Student: What is the target, and where does the binder sit?

Tutor: It is an HTH LytTR-type domain-containing protein from an unclassified Flavihumibacter, possibly just one domain of it. The site consists mainly of strands, with some adjoining loops.

Student: The target sequence is: MVTEELLIRNGKKWVVVPQTQIKYIVSENKLCKVVTATHEYLLSTPLQVLEADLPGHVFIKVHRSCIVAWSSITAITDSAIFIDKLELPVSRKILMDIKNRYQKKYY

The starting nanobody is: EVQLVESGGGLVQAGGSLGLSCSASGLTSSIRAVGWYRQAPGKQREFVARINFLGFIKYADTVKGRFTISRDNAKNTVYLQMNSLKPEDTAVYYCSSLGFRSKEYWGQGTLVTVSS

This is the structural model for those sequences.
Amino acid sequence: MVTEELLIRNGKKWVVVPQTQIKYIVSENKLCKVVTATHEYLLSTPLQVLEADLPGHVFIKVHRSCIVAWSSITAITDSAIFIDKLELPVSRKILMDIKNRYQKKYY
Amino acid sequence: EVQLVESGGGLVQAGGSLGLSCSASGLTSSIRAVGWYRQAPGKQREFVARINFLGFIKYADTVKGRFTISRDNAKNTVYLQMNSLKPEDTAVYYCSSLGFRSKEYWGQGTLVTVSS
Repeated sequence: MVTEELLIRNGKKWVVVPQTQIKYIVSENKLCKVVTATHEYLLSTPLQVLEADLPGHVFIKVHRSCIVAWSSITAITDSAIFIDKLELPVSRKILMDIKNRYQKKYY
Repeated sequence: EVQLVESGGGLVQAGGSLGLSCSASGLTSSIRAVGWYRQAPGKQREFVARINFLGFIKYADTVKGRFTISRDNAKNTVYLQMNSLKPEDTAVYYCSSLGFRSKEYWGQGTLVTVSS
């Protein structure tokens, strides 16, 4: 059971967001958006800070503006990853890192 | 909800150019990708071009080099500039968005007719 959480200011309250609920994080217009299955949260924290604070065995940075939870990747091609219907092109180095993570469980 | 409205369709001579617009309204901050599809009479709807929230662009092979997709985030509008048009480009052009939770929204379509 994962107990690591983010505490995010949302209006007048602080919201506790478990890391296990996070699908991906994007940087837009100097803000970060934390995306879950049910909500999107805006943070003023820079993506670089979140990258440093988040565990690499749970999250991977796939673009200078995007960090993805490993658990949210639903498909991989020769040039891209998918989060459900969302196609995200990625570099060959990132694809190799992703494929190496699954190497023992190919079928 | 996201609403999409296409505009700019019409009649144009082969070799000519036409620009289409797709204006988005509603929960536009949830949009992850916007693209263009087309459907000619008696044919299946086919992909034309797409731009995602990270700025990656993809084109169908049949339009590469002739069509250019772009966006203006301040206006919540995506554009399709179509150059060197051919009669086989004649179709109803649809704007489509992919949003939060993989929700898909479609416009009503705009007719483009390319005459010989």

Tutor: Numbering runs sequentially along each chain, without an antibody scheme. All structures here are models, so every effect on binding is a prediction, not a measurement.

Student: Is the S29→D + R32→K + F56→L + F100→I variant predicted to bind more tightly than the start?

Tutor: No, more weakly, and it has no reliable pose. Originally, binder S29 hydrogen-bonds through its backbone to target K33, R32 engages target Y24 and E40, F56 rests on target H63 and P89, and F100 covers target V35 and A37 through E40. Shrinking both aromatics may cost packing, but no substitution is isolated.

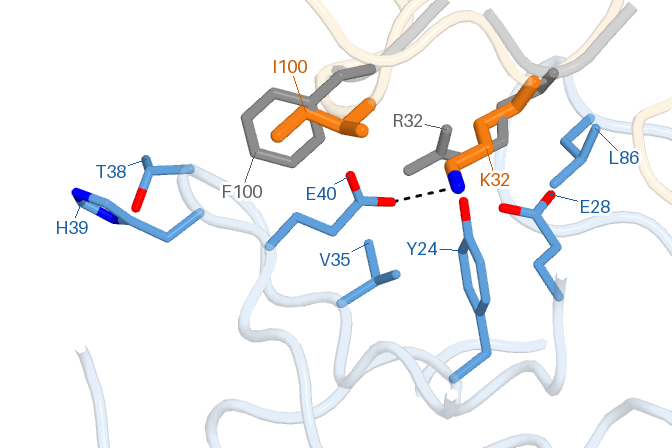
F100→I and R32→K near target Y24, V35 and E40, with old side chains gray, new ones orange and target residues blue. Dashes in these pictures mark polar contacts in a single prediction; the text counts only contacts that most of the models share.

Student: Does L54→R + F56→L still hold onto the target as well?

Tutor: No, its predicted hold is far weaker, with no dependable placement. Both original CDR2 residues pack against target H63, so adding charge and removing a ring may spoil a nonpolar contact.

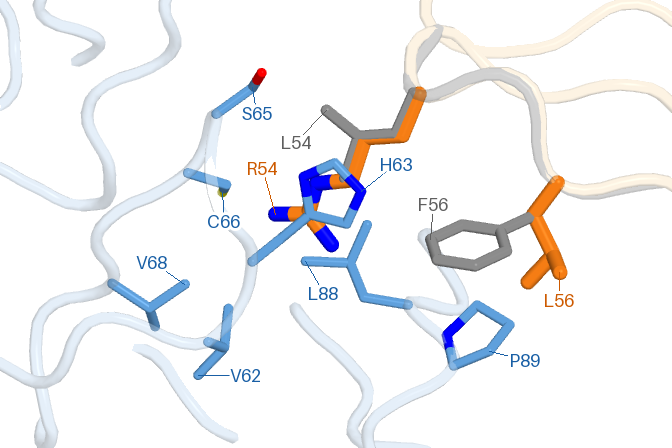
L54→R and F56→L, laid onto the earlier pose, near target H63 and P89.

Student: Does binding rise after L98→I?

Tutor: No, it is predicted to fall. In CDR3, leucine contacts target K85 and L86, while isoleucine keeps only K85. Binder F100 also loses target A37. Branching nearer the backbone apparently fits this arrangement less well.

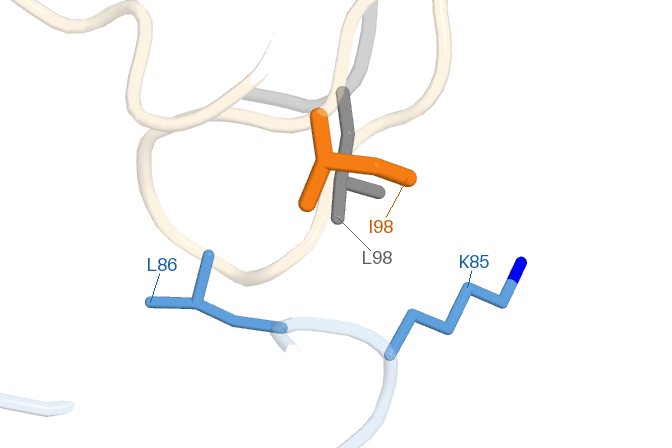
L98→I beside target K85 and L86.

Student: Does K58→S + L98→E + R101→Q + S102→F leave affinity intact?

Tutor: No, predicted affinity drops sharply, and the pose is unresolved. Serine cannot replace binder K58's salt bridge to target E87, and glutamate puts charge where leucine meets target L86. Either could hurt, as could the changes beside target A37 and K85.

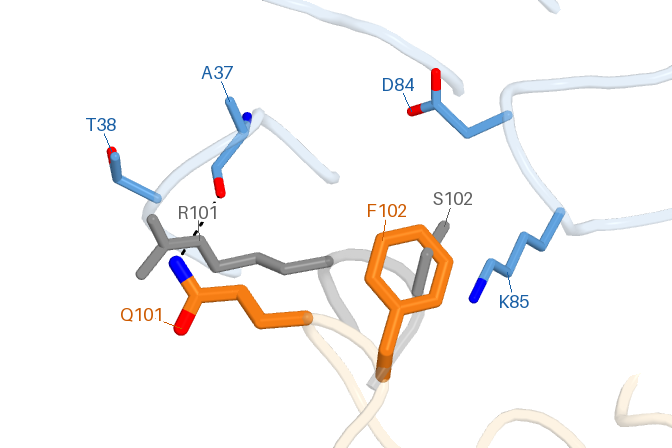
S102→F and R101→Q near target A37 and K85.

Student: What would you anticipate from L54→A + E104→K?

Tutor: A large predicted decline, with no trustworthy pose. Alanine removes most of the side chain touching target H63. Lysine replaces the binder's salt-bridge partner for target K85 with a potentially repelling charge.

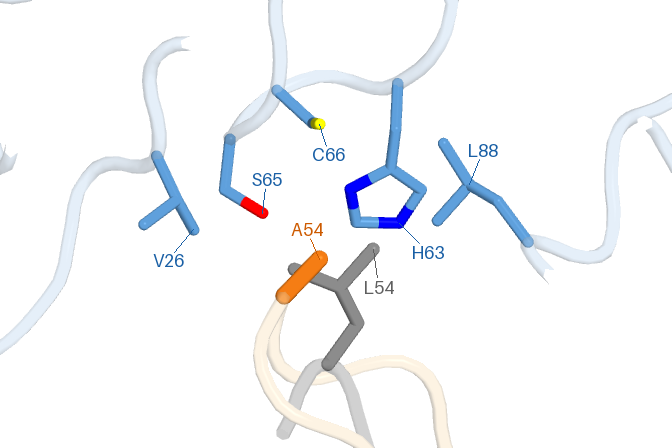
L54→A near target V26, H63 and L88.

Student: Does R101→S bind more tightly?

Tutor: Yes, in the prediction, and it becomes the parent sequence. Both residues only graze target A37, while binder F100 loses that residue and binder S102 loses its packing on target K85. The contacts don't explain the gain, though shedding a flexible, unpaired charge might help.

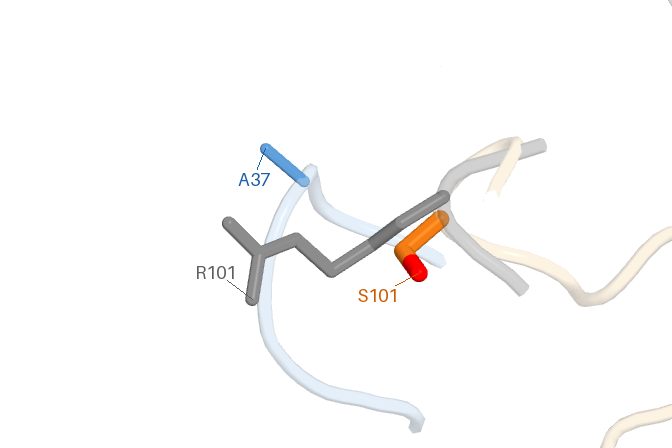
R101→S beside target A37.

Student: Does T28→I + R32→F + L98→I + S101→N hold on as well as that parent sequence?

Tutor: Yes, it is modelled to hold on better, and all four carry forward. In CDR1, F32 gives up arginine's bonds to target Y24 and E40, escapes the like charge of target K33, and packs against target L86 and E87. The pose shifts, bringing binder F100 onto target Y24, V26 and K33, although binder N52 loses its hydrogen bond to target E87.

Binder I98 now reaches both target K85 and L86, so its fit seems to depend on context. Binder I28 and N101 make little or no contact. The credit belongs to the combination.

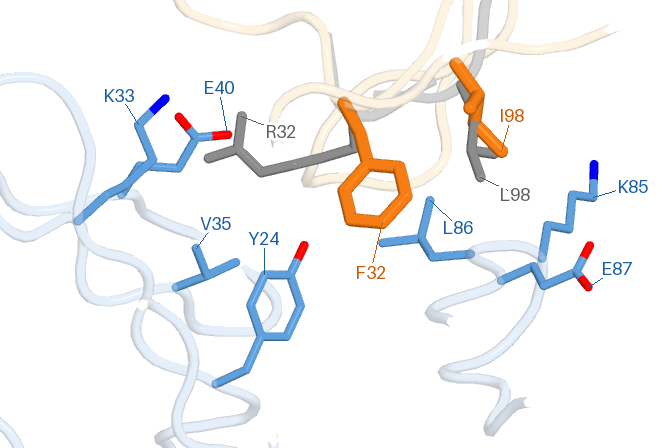
R32→F and L98→I near target Y24, K85, L86 and E87.

Student: Does binding rise with S30→V + L54→I + I98→L + F100→Y?

Tutor: No, computed binding falls steeply, and no convincing pose emerges. These modest changes disturb the binder's packing positions against target H63, L86 and V35 together. Tyrosine's hydroxyl may fit poorly where binder F100 sits, but that is not tested alone.

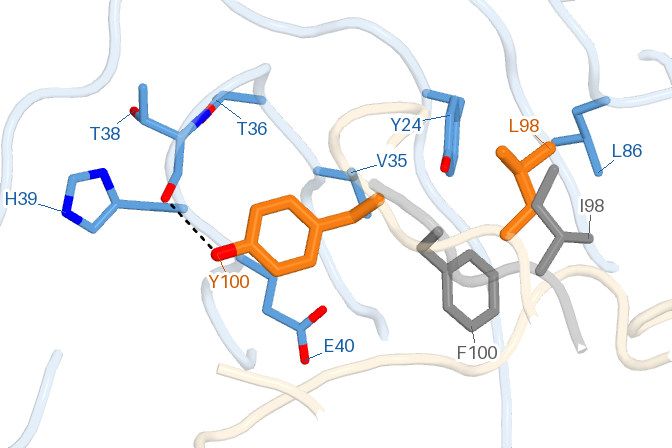
F100→Y and I98→L near target Y24, V35 and L86.

Student: Is affinity intact after S102→D?

Tutor: No, predicted affinity drops. Serine skims target I83 through L86. Aspartate gains a salt bridge to target K23 but lies near target D84, and that repulsion may outweigh the new pairing.

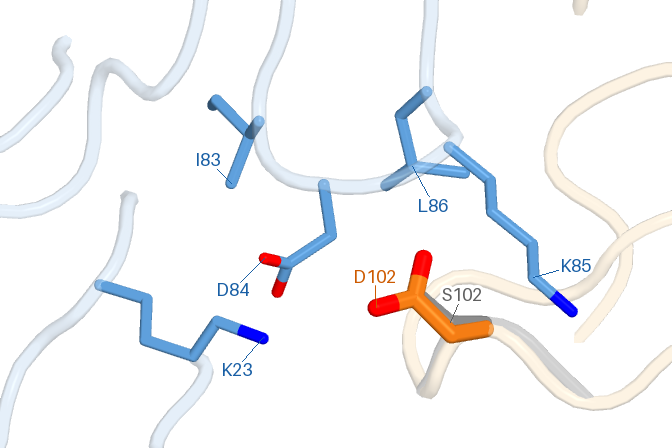
S102→D near target K23 and D84.

Student: What outcome would you expect for F100→R?

Tutor: A steep predicted decline. Arginine keeps the backbone hydrogen bond and packing with target Y24, and adds a salt bridge to target E28. However, it loses packing on target V26, K33 and V35 and brings positive charge near K33. This single substitution suggests that the ring's broad nonpolar contact is worth more than an ion pair.

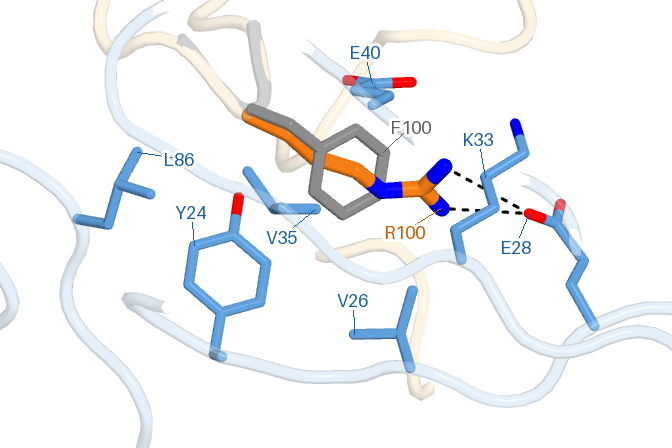
F100→R among target Y24, V26, E28, K33 and V35.

Student: Does S29→G + S30→E bind more tightly than the parent sequence?

Tutor: No, modelled binding is weaker. Glycine preserves the backbone hydrogen bond to target K33, and glutamate only brushes target K33 and E40. The contacts leave the loss unexplained, though a looser CDR1 or neighbouring negative charges could contribute.

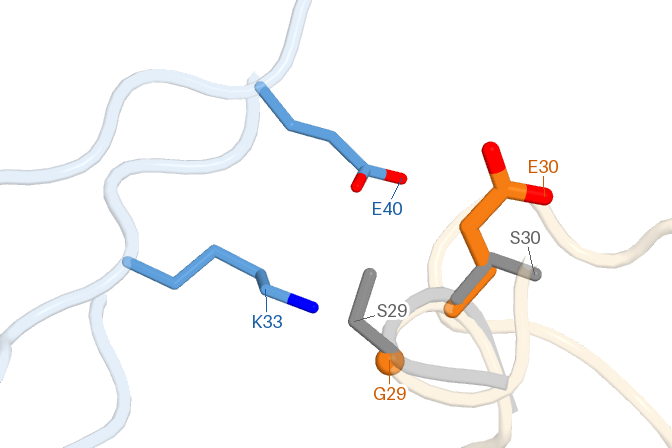
S29→G and S30→E near target K33 and E40.

Student: Does I98→L + F100→T hold on as well?

Tutor: No, far less well in the prediction. Leucine retains target K85 and L86. Threonine keeps target Y24 and V35 and hydrogen-bonds to target E40, but loses target V26 and K33. The missing ring is a plausible cause, although the pair isn't separated.

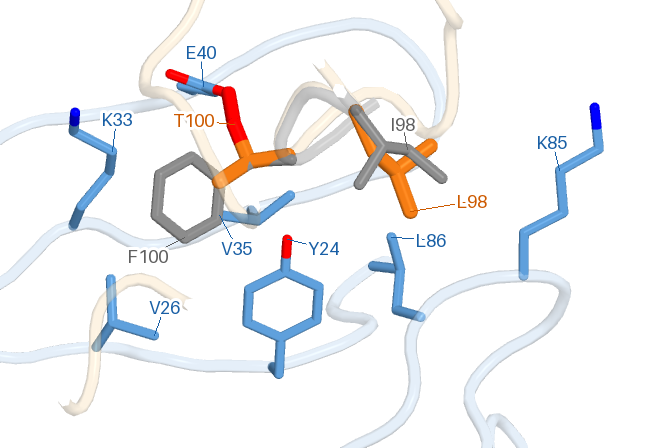
F100→T and I98→L near target Y24, V35, E40 and L86.

Student: Does binding rise after F56→M + N101→T?

Tutor: Yes, it is predicted to rise, making this the parent sequence. Methionine preserves packing on target H63 and P89. Asparagine scarcely reaches the target, whereas threonine, with its methyl group, settles against target A37, T38 and H39. Binder F100 gains target E40, while binder F32 loses target E87. The added CDR3 packing may explain the gain, but methionine could contribute too.

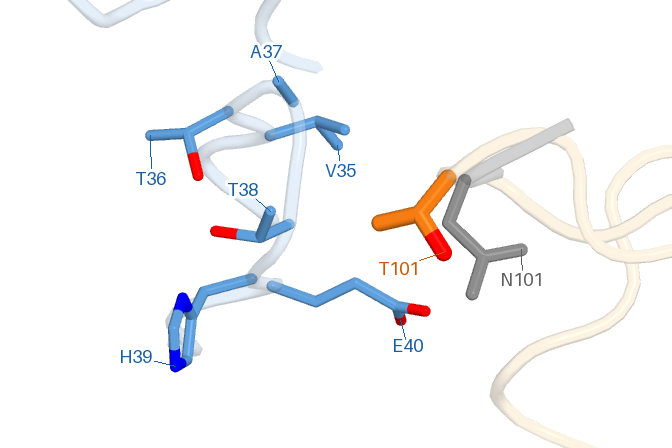
N101→T beside target A37, T38 and H39.

Student: Does L54→A + I98→L leave affinity intact?

Tutor: No, computed affinity drops greatly. The pose shifts: binder A54 leaves target H63 for V26 and K33, and binder L98 abandons target K85 and L86, just grazing R64. Binder T101 loses target A37 and T38. The original side chains may help hold the nanobody in position.

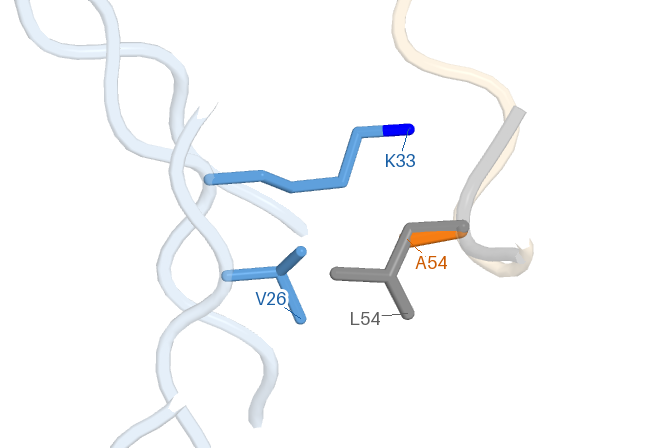
L54→A near target V26 and K33, with the old binder laid onto the new pose.

Student: What would you anticipate from F32→W + R50→Y + L54→I + G99→E?

Tutor: A large predicted decline. Tryptophan spreads from target L86 to Y24, E87 and L88, and isoleucine adds target S65 and L88 to H63. Yet tyrosine forfeits the salt bridge to target E87, and glutamate brings charge near target L86. Binder F100 loses target V35 and E40, and binder T101 loses target A37. The extra contacts apparently cannot compensate.

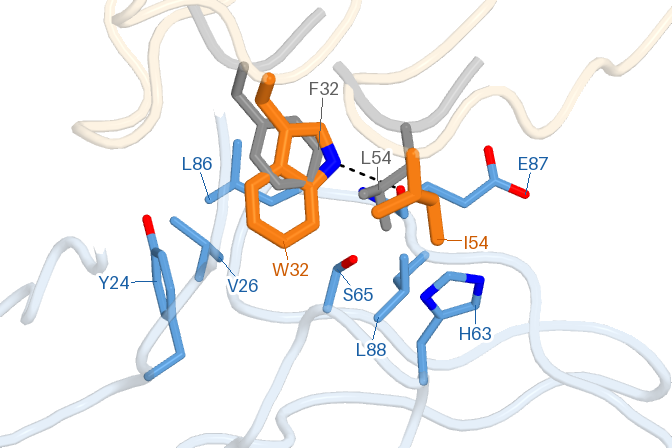
F32→W and L54→I near target Y24, H63, L86 and L88.

Student: Does S30→Y + K58→Y bind more tightly?

Tutor: No, predicted binding is much weaker. Binder Y30 packs on target E40, which serine hardly reaches. Binder Y58 contacts target E87 and P89 and hydrogen-bonds to the E87 backbone, but sacrifices lysine's salt bridge. Binder T101 also loses target H39. The lost charge pairing may matter, though either tyrosine could be responsible.

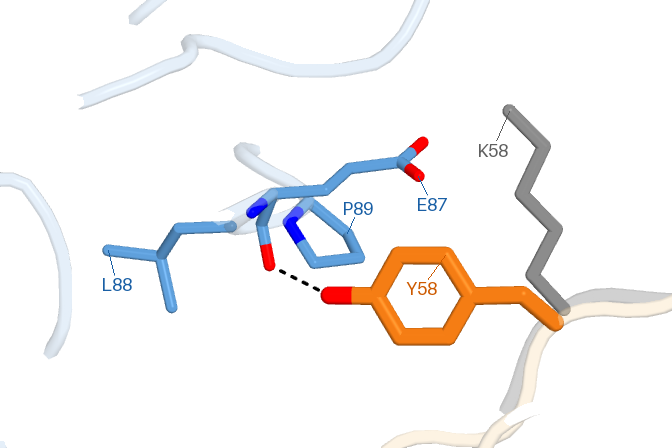
K58→Y beside target E87, L88 and P89.

Student: Which design is best overall?

Tutor: The one carrying T28→I + R32→F + F56→M + L98→I + R101→T relative to the start. It is predicted to bind far better, with a confidently modelled interface.

Its sequence is: EVQLVESGGGLVQAGGSLGLSCSASGLISSIFAVGWYRQAPGKQREFVARINFLGMIKYADTVKGRFTISRDNAKNTVYLQMNSLKPEDTAVYYCSSIGFTSKEYWGQGTLVTVSS

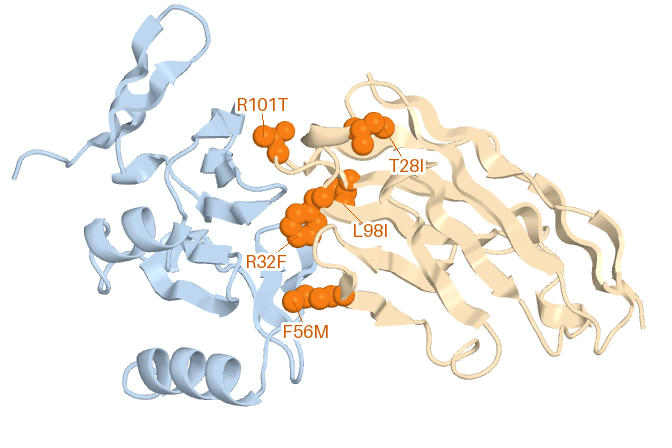
The final complex, with the target pale blue, the binder pale orange and side chains differing from the start as orange spheres.

Student: What does this target want from a binder?

Tutor: The predictions favor nonpolar packing supported by well-placed charges. The clearest case is binder F100, whose ring spans target Y24, V26, K33, V35 and E40. Binder F32 and I98 together cover target L86, and the small T101 fits the loop around target A37. In CDR2, F53 meets target V26 and E28, L54 meets target H63, and M56 meets target H63 and P89.

They also favor keeping binder R50 and K58 positive opposite target E87, binder E104 negative opposite target K85, and the S29 backbone bonded to target K33. Evidence for those charges, and for L54, comes only from combined substitutions.

The models argue against replacing the binder's F100 ring, putting negative charge near target D84, and trading established packing or salt bridges for new contacts that merely look attractive on their own.